The target was YhcO, an uncharacterized protein from Escherichia coli O157:H7.

Target sequence: MNIYTFDFDEIESQEDFYRDFSQTFGLAKDKVRDLDSLWDVLMNDVLPLPLEIEFVHLGEKTRRRFGALILLFDEAEEELEGHLRFNVRH

Starting nanobody, numbered sequentially along the chain: QVQLVESGGGMVQPGGSLRLSCAASGFRFKYYPMSWVRRAPGKGPEWVSDIRSRSGRTWYADSVKGRFTISRDNAKNTLYLQMNSLKPEDTALYYCARLSFSGDDVYWHWGQGTQVTVSS

In silico complex, binder last:
């Protein structure tokens, strides 16, 4: 299972995350542009499952700022029955 | 553009049955887990049941477990709730619900609801 790490010392906005996510998985520009399009990509079997997404350097302020994104990945992990794993590291 | 339209409510006697339907449009229904939520008179919303889109796994509130069955037909974009052995406390407005990821936020999108009334 490959682990893909996103560093929230470097990611300052959801737009930064979408760009980094798209580059990581070789997705076309604007395929992931908001939370809805991110959800669709996770569900449509284009990603190399099984895999793990890891967020690192998430302090309390940053976790509040990215709360919706974190919830989306928690829901996606449950929906995909652990074929997508999601972990947050401080 | 997300639309959820509930139907199948009505008046029934205690012990009766009803089948609720929810017609979904404006999104890819098969990608989304779905829920039933109800709101009794003078009370806040109460979660009833969930169903996952991919696995079909289901969960139920303790108050309805063994009496209600959630199901979905992804080809018809329709969610169902089979309600058996109905009790007066099941009287409520029943909503079909979906988690929505809009902009930078997460919220529940709800239909208009369908009324279920259980009384003698």
């Amino acid at each position: 299972m490959n682990i893909y790490t996103f560093d929230f010392d470097e990611i300052e906005s959801q737009e930064d995350f979408y760009r980094d996510f798209s580059q990581t998985f070789g997705l076309a520009k604007d395929k992931v542009r908001d939370l809805d399009s991110l959800w669709d990509v996770l569900m449509n079997d284009v990603l190399p499952l099984p895999l793990e997404i890891e967020f690192v350097h998430l302090g309390e302020k940053t976790r509040r700022r990215f709360g919706a994104l974190i919830l989306l990945f928690d829901e996606a992990e449950e929906e995909l029955e652990g074929h997508l794993r999601f972990n947050v590291r401080h | 553009q997300v639309q959820l339209v509930e139907s199948g409510g009505g008046m029934v006697q205690p012990g009766g049955s009803l089948r609720l339907s929810c017609a979904a449009s404006g999104f890819r229904f098969k990608y989304y887990p779905m829920s039933w939520v109800r709101r009794a008179p003078g009370k806040g919303p109460e979660w009833v049941s969930d169903i996952r889109s991919r696995s079909g796994r289901t969960w139920y509130a303790d108050s309805v477990k063994g009496r209600f069955t959630i199901s979905r037909d992804n080809a018809k974009n329709t969610l169902y709730l089979q309600m058996n052995s109905l009790k007066p406390e099941d009287t409520a407005l029943y909503y079909c619900a979906r988690l929505s990821f809009s902009g930078d936020d997460v919220y529940w999108h709800w239909g208009q609801g369908t009324q279920v009334t259980v009384s003698s």

All structures and outcomes here were predicted rather than measured, and experiments might show otherwise.

The first step changed Y to A at position 31, in the binder's CDR1. The tyrosine had rested against target M43 and N44, with its backbone hydrogen-bonded to W39. The modelled interface probably deteriorated, and the starting design remained the template. Alanine kept the backbone bond and the contact with M43 but no longer reached N44, and the binder's Y32 lost a hydrogen bond to target D40. A methyl group may have been too small to cover this patch.

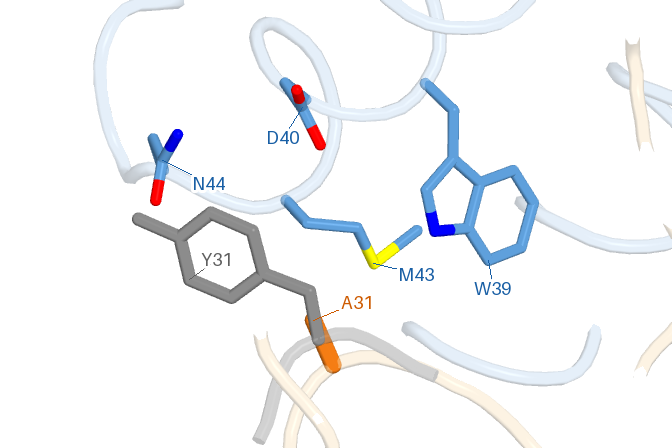
Y to A at position 31, with the old side chain in gray, the new one in orange and target W39, D40, M43 and N44 in blue. Throughout, dashed lines are the polar contacts of just the one model drawn; some don't hold up in repeat predictions, and the text doesn't count them.

In CDR3, a swap of D to G at position 105 removed an aspartate that had only grazed target L35 and A68. It was predicted to be tolerated, without benefit, and was not kept. Glycine stayed in faint contact with A68, while the backbone of binder G103 formed a hydrogen bond to target Q14. The aspartate had apparently contributed little.

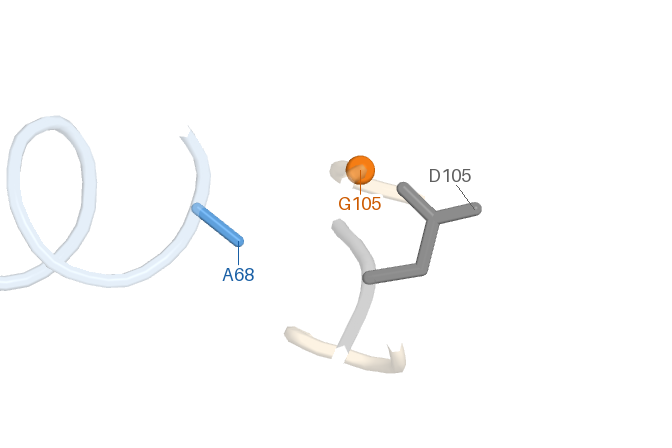
D to G at position 105, shown with target A68.

The next step changed R to K at position 54, in CDR2. The arginine had formed a salt bridge with target D45, leaned on L80 and hydrogen-bonded through its backbone to E79. The variant ran about level with the template in silico and was set aside. Lysine preserved the contacts with E79 and L80 but traded the salt bridge for a hydrogen bond to the backbone of target M43. The two cationic side chains seemed to offer contacts of similar worth.

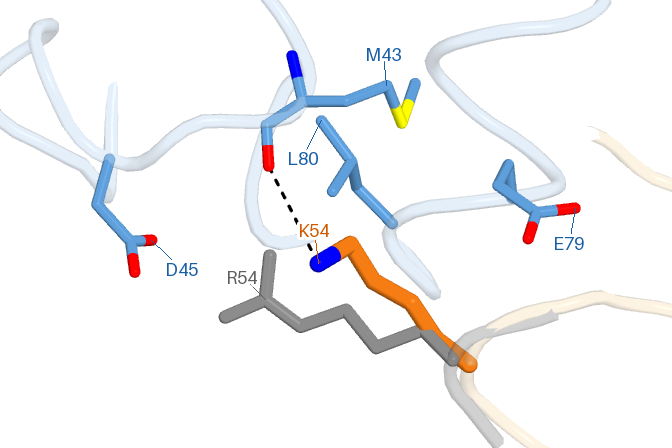
R to K at position 54, shown with target M43, D45, E79 and L80.

A swap of G to F at position 103 placed a large ring in CDR3, where glycine had brushed target Q14 and L35. This design slightly underperformed in silico and was dropped. The phenylalanine found no lasting partner on the target. Elsewhere, binder Y31 lost its backbone bond to target W39, and binder R52 exchanged its salt bridge with target E75 for one with E78. The added bulk may have unsettled the fit without burying any useful surface.

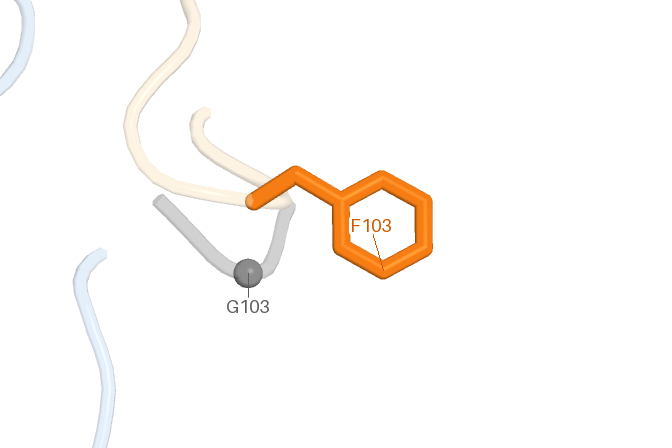
G to F at position 103, with no target residue near enough to be drawn.

Two swaps then came together, S to A at position 53 in CDR2 and D to G at position 105 in CDR3. The serine had hydrogen-bonded to target E79 through both backbone and side chain, while the aspartate had lain at the fringe of target L35 and A68. The modelled interface improved, and the double variant became the template. A53 retained the backbone bond to E79, and G105 only skimmed target A68 and L71.

Because the glycine swap had been neutral alone, the gain probably came from the alanine or from the combination. The contacts did not explain it, although a hydroxyl must shed water to enter an interface, and its hydrogen bond does not always repay that cost.

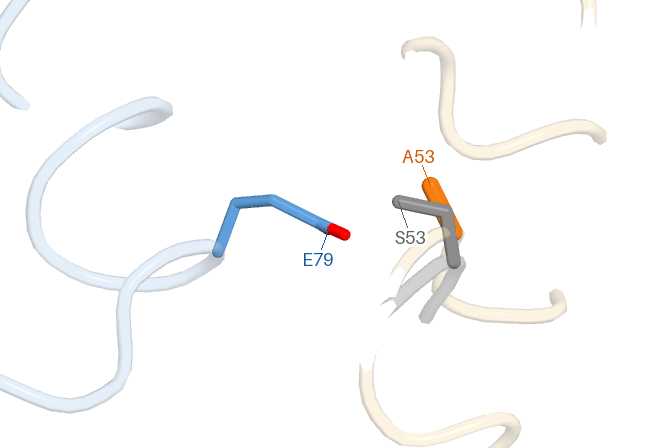
S to A at position 53, shown with target E79.

On this template, Y to F at position 31 removed the hydroxyl from a ring that lay against target D40, M43 and N44, with the backbone bonded to W39. The prediction was essentially unchanged, so tyrosine stayed. Phenylalanine reproduced all of those contacts, and binder P33 came to rest on W39. The ring, rather than its hydroxyl, appeared to account for what tyrosine offered.

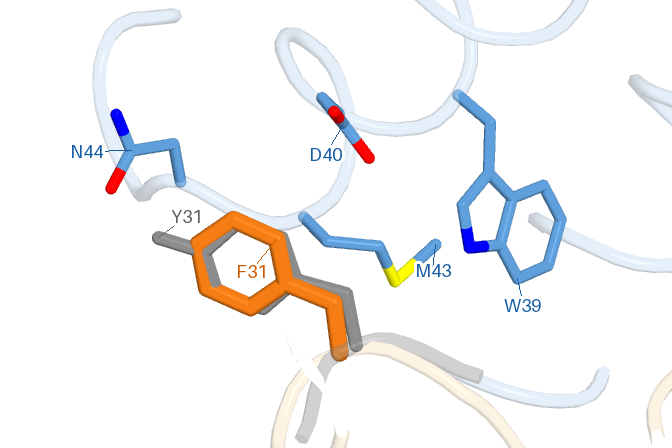
Y to F at position 31, shown with target W39, D40, M43 and N44.

The following step changed F to I at position 101, in CDR3. The phenylalanine had nestled among L35, W39, L72 and E75, a largely hydrophobic site on the target's helices. The swap was predicted to be damaging and was not adopted. The nanobody took up a different pose, with isoleucine against target I70 and L71. A short, β-branched side chain presumably could not fill the space occupied by the flat ring.

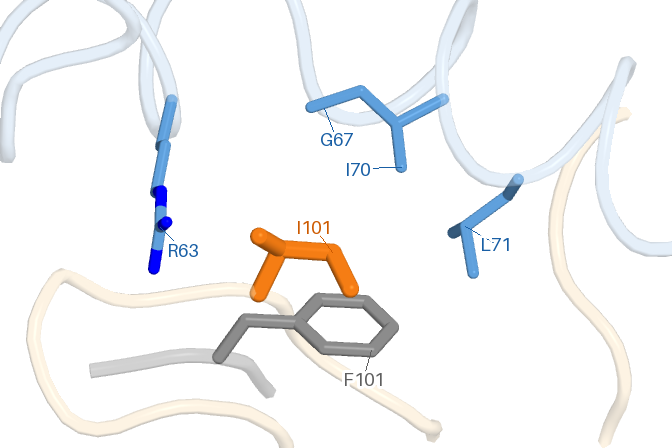
F to I at position 101, with the old binder laid onto the new pose and target R63, G67, I70 and L71 drawn.

A swap of F to L at position 101 replaced the same ring at its site among target L35, W39, L72 and E75. The variant underperformed in silico, and phenylalanine was retained. The pose again changed, leaving leucine against target I70. Since leucine is hydrophobic but not β-branched, the shared shortcoming was more likely the loss of the ring's size and shape, which seemed to hold the binder in register.

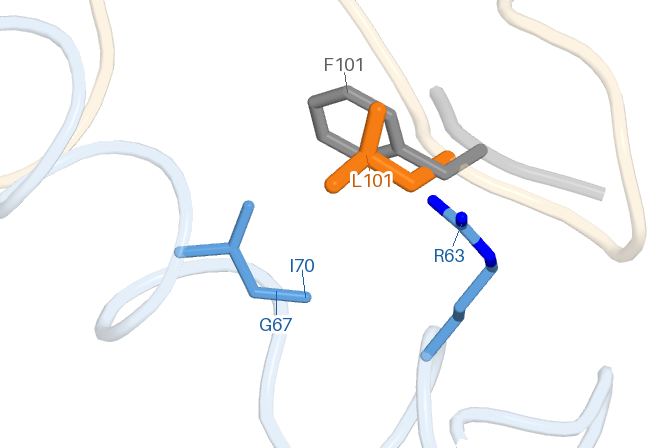
F to L at position 101, with the old binder laid onto the new pose and target R63, G67 and I70 drawn.

The swap of Y to A at position 31 recurred on the current template, where tyrosine touched target D40, M43 and N44 and made its backbone bond to W39. The modelled interface deteriorated, this time plainly, and the template stood. Alanine held on to W39 and M43 but gave up D40 and N44. Binder R28 moved against N44, yet this apparently could not substitute for direct contact from position 31.

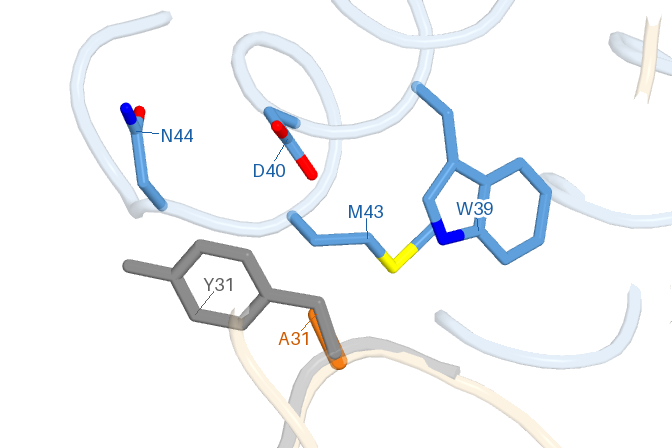
Y to A at position 31, shown with target W39, D40, M43 and N44.

In CDR2, A to H at position 53 replaced a small residue whose contact was a backbone hydrogen bond to target E79. Histidine was predicted to be damaging, and alanine was kept. The complex could not be modelled in any reliable arrangement, so no new contacts could be assigned. Both serine and alanine had been accommodated, which suggested too little room for an imidazole ring.

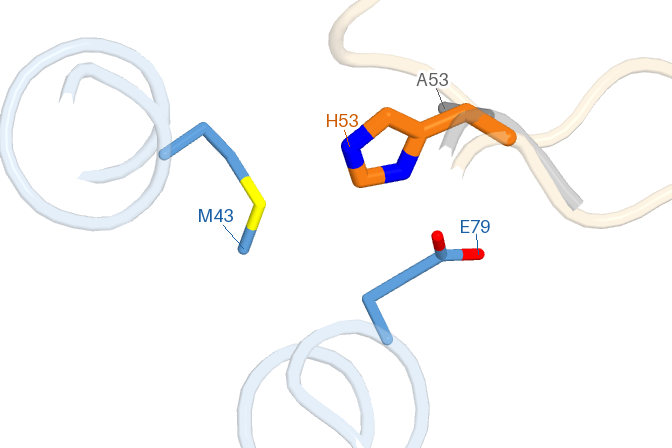
A to H at position 53, shown with target M43 and E79.

Another step changed Y to N at position 31, replacing the ring that covered target D40, M43 and N44 beside the backbone bond to W39. This variant slightly outperformed the template in silico and took its place. Asparagine kept the backbone bond and the contact with M43, and it hydrogen-bonded to D40 and N44, although binder Y32 lost its own bond to D40. An amide can both donate and accept hydrogen bonds, so it probably matched these polar neighbours a little better than a ring did.

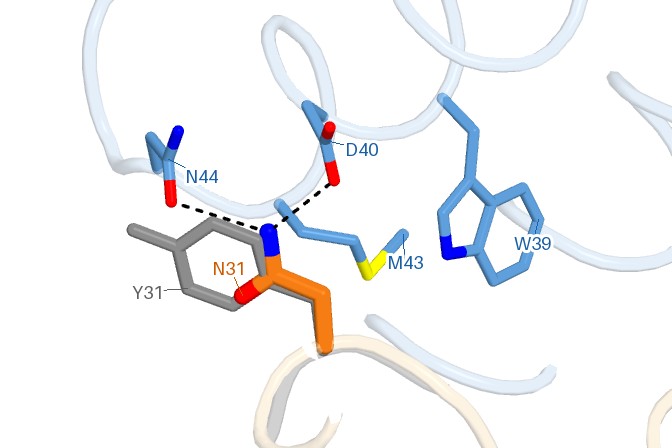
Y to N at position 31, shown with target W39, D40, M43 and N44.

With N31 in the binder, R to K at position 54 was tried again. Here the arginine had paired with target D45, lain against E79 and L80, and bonded to the backbone of M43, while its own backbone bonded to E79. The swap was predicted to be slightly advantageous and was carried forward. Lysine kept the hydrogen bonds and settled against M43 and E79, relinquishing D45 and L80. The salt bridge therefore seemed dispensable. A closer fit against M43 may have helped, but the earlier neutral result suggested that any advantage depended on the surrounding sequence.

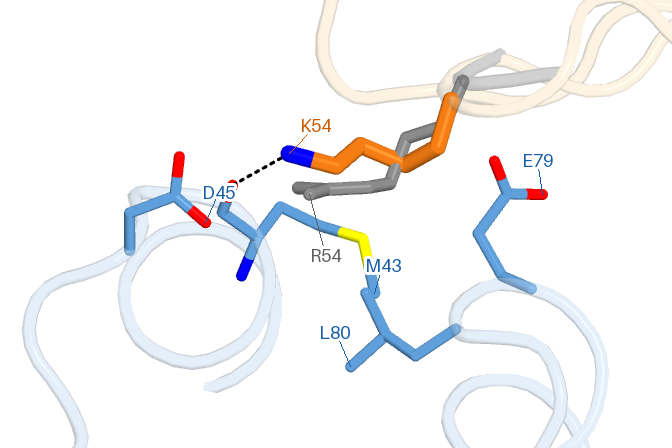
R to K at position 54, shown with target M43, D45, E79 and L80.

Next came N to I at position 31. The asparagine had hydrogen-bonded to target D40 and N44, touched M43 and held W39 through its backbone. The modelled interface deteriorated, so asparagine remained. Isoleucine kept the backbone bond and pressed against W39, D40 and M43, but it lost N44, and binder K54 lost its bond to the M43 backbone. New polar contacts from binder R28 to D40 and N44 did not make up the difference. Like alanine, isoleucine may have suffered from offering neither an amide's hydrogen bonds nor a ring's reach to N44.

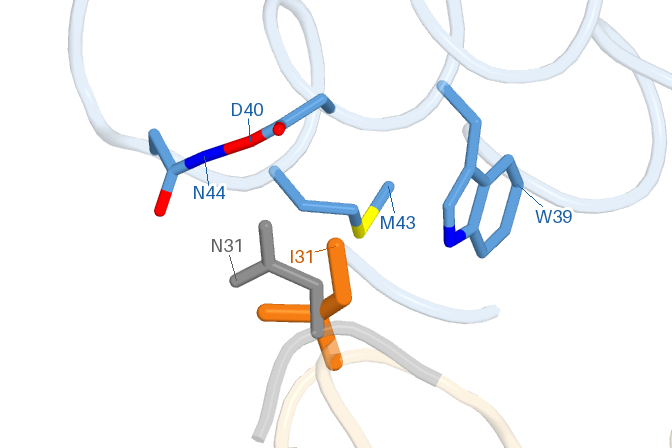
N to I at position 31, shown with target W39, D40, M43 and N44.

One residue along CDR1, Y to V at position 32 replaced a tyrosine that had leaned on target W39. The design underperformed in silico and was discarded. Valine scarcely reached the tryptophan, and binder R98 lost a salt bridge with target D36. The broad indole of W39 probably needed a larger partner, and the tyrosine may also have helped to position the neighbouring CDR3.

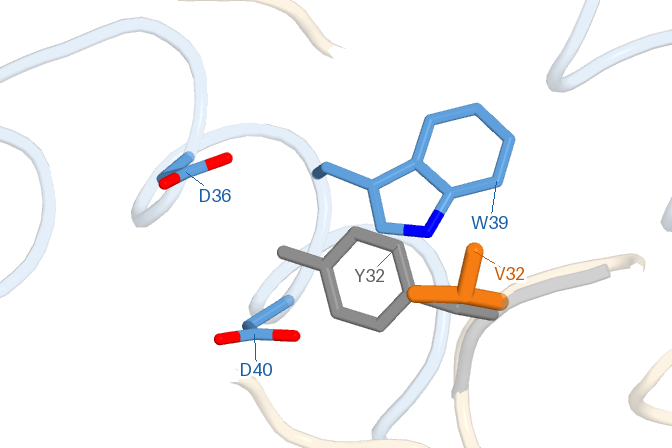
Y to V at position 32, shown with target D36, W39 and D40.

Also in CDR1, R to Y at position 28 exchanged an arginine that had rested on target D40 without forming a salt bridge. The modelled interface improved slightly, and the swap was kept. Tyrosine lay against D40 in turn, and binder K30 gained a hydrogen bond to target N44. A positive charge was apparently unnecessary at position 28, and the small gain may have come from a resettling of the loop.

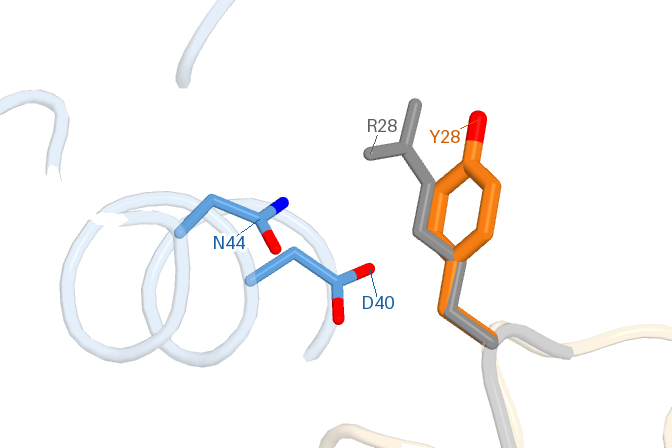
R to Y at position 28, shown with target D40 and N44.

That variant was the best of the series. It carried Y28, N31, A53, K54 and G105, and it far outperformed the starting design in silico, although its interface was predicted with only moderate confidence.

Final nanobody: QVQLVESGGGMVQPGGSLRLSCAASGFYFKNYPMSWVRRAPGKGPEWVSDIRAKSGRTWYADSVKGRFTISRDNAKNTLYLQMNSLKPEDTALYYCARLSFSGDGVYWHWGQGTQVTVSS

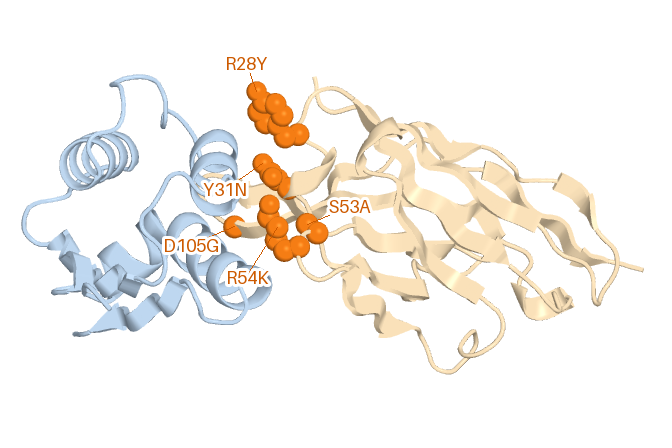
The whole final complex, with the target in pale blue, the binder in pale orange and the side chains that differ from the start as orange spheres.

Overall, the predictions favored a binder that met the hydrophobic surface around target W39 with aromatic rings: F101 in the site shared with target L35, L72 and E75, and Y32 against the tryptophan itself. At binder position 31 they favored a side chain that engaged target D40 and N44, with asparagine slightly ahead of tyrosine and phenylalanine about equal to tyrosine. In CDR2 they favored a small residue at 53 and lysine or arginine at 54, both bonded through the backbone to target E79. The preferences for K54 and Y28 were slight, and position 105 needed no side chain.

The final model also relied on salt bridges from binder R52 to target E75 and E79 and from binder R98 to target D36, with binder L99 and V106 resting on target E75 and L71, respectively, though none of these positions was varied. The predictions disfavored aliphatic replacements at binder positions 31, 32 and 101, a bulky residue such as histidine at 53 and, more mildly, a large ring at 103 that had nothing to rest on.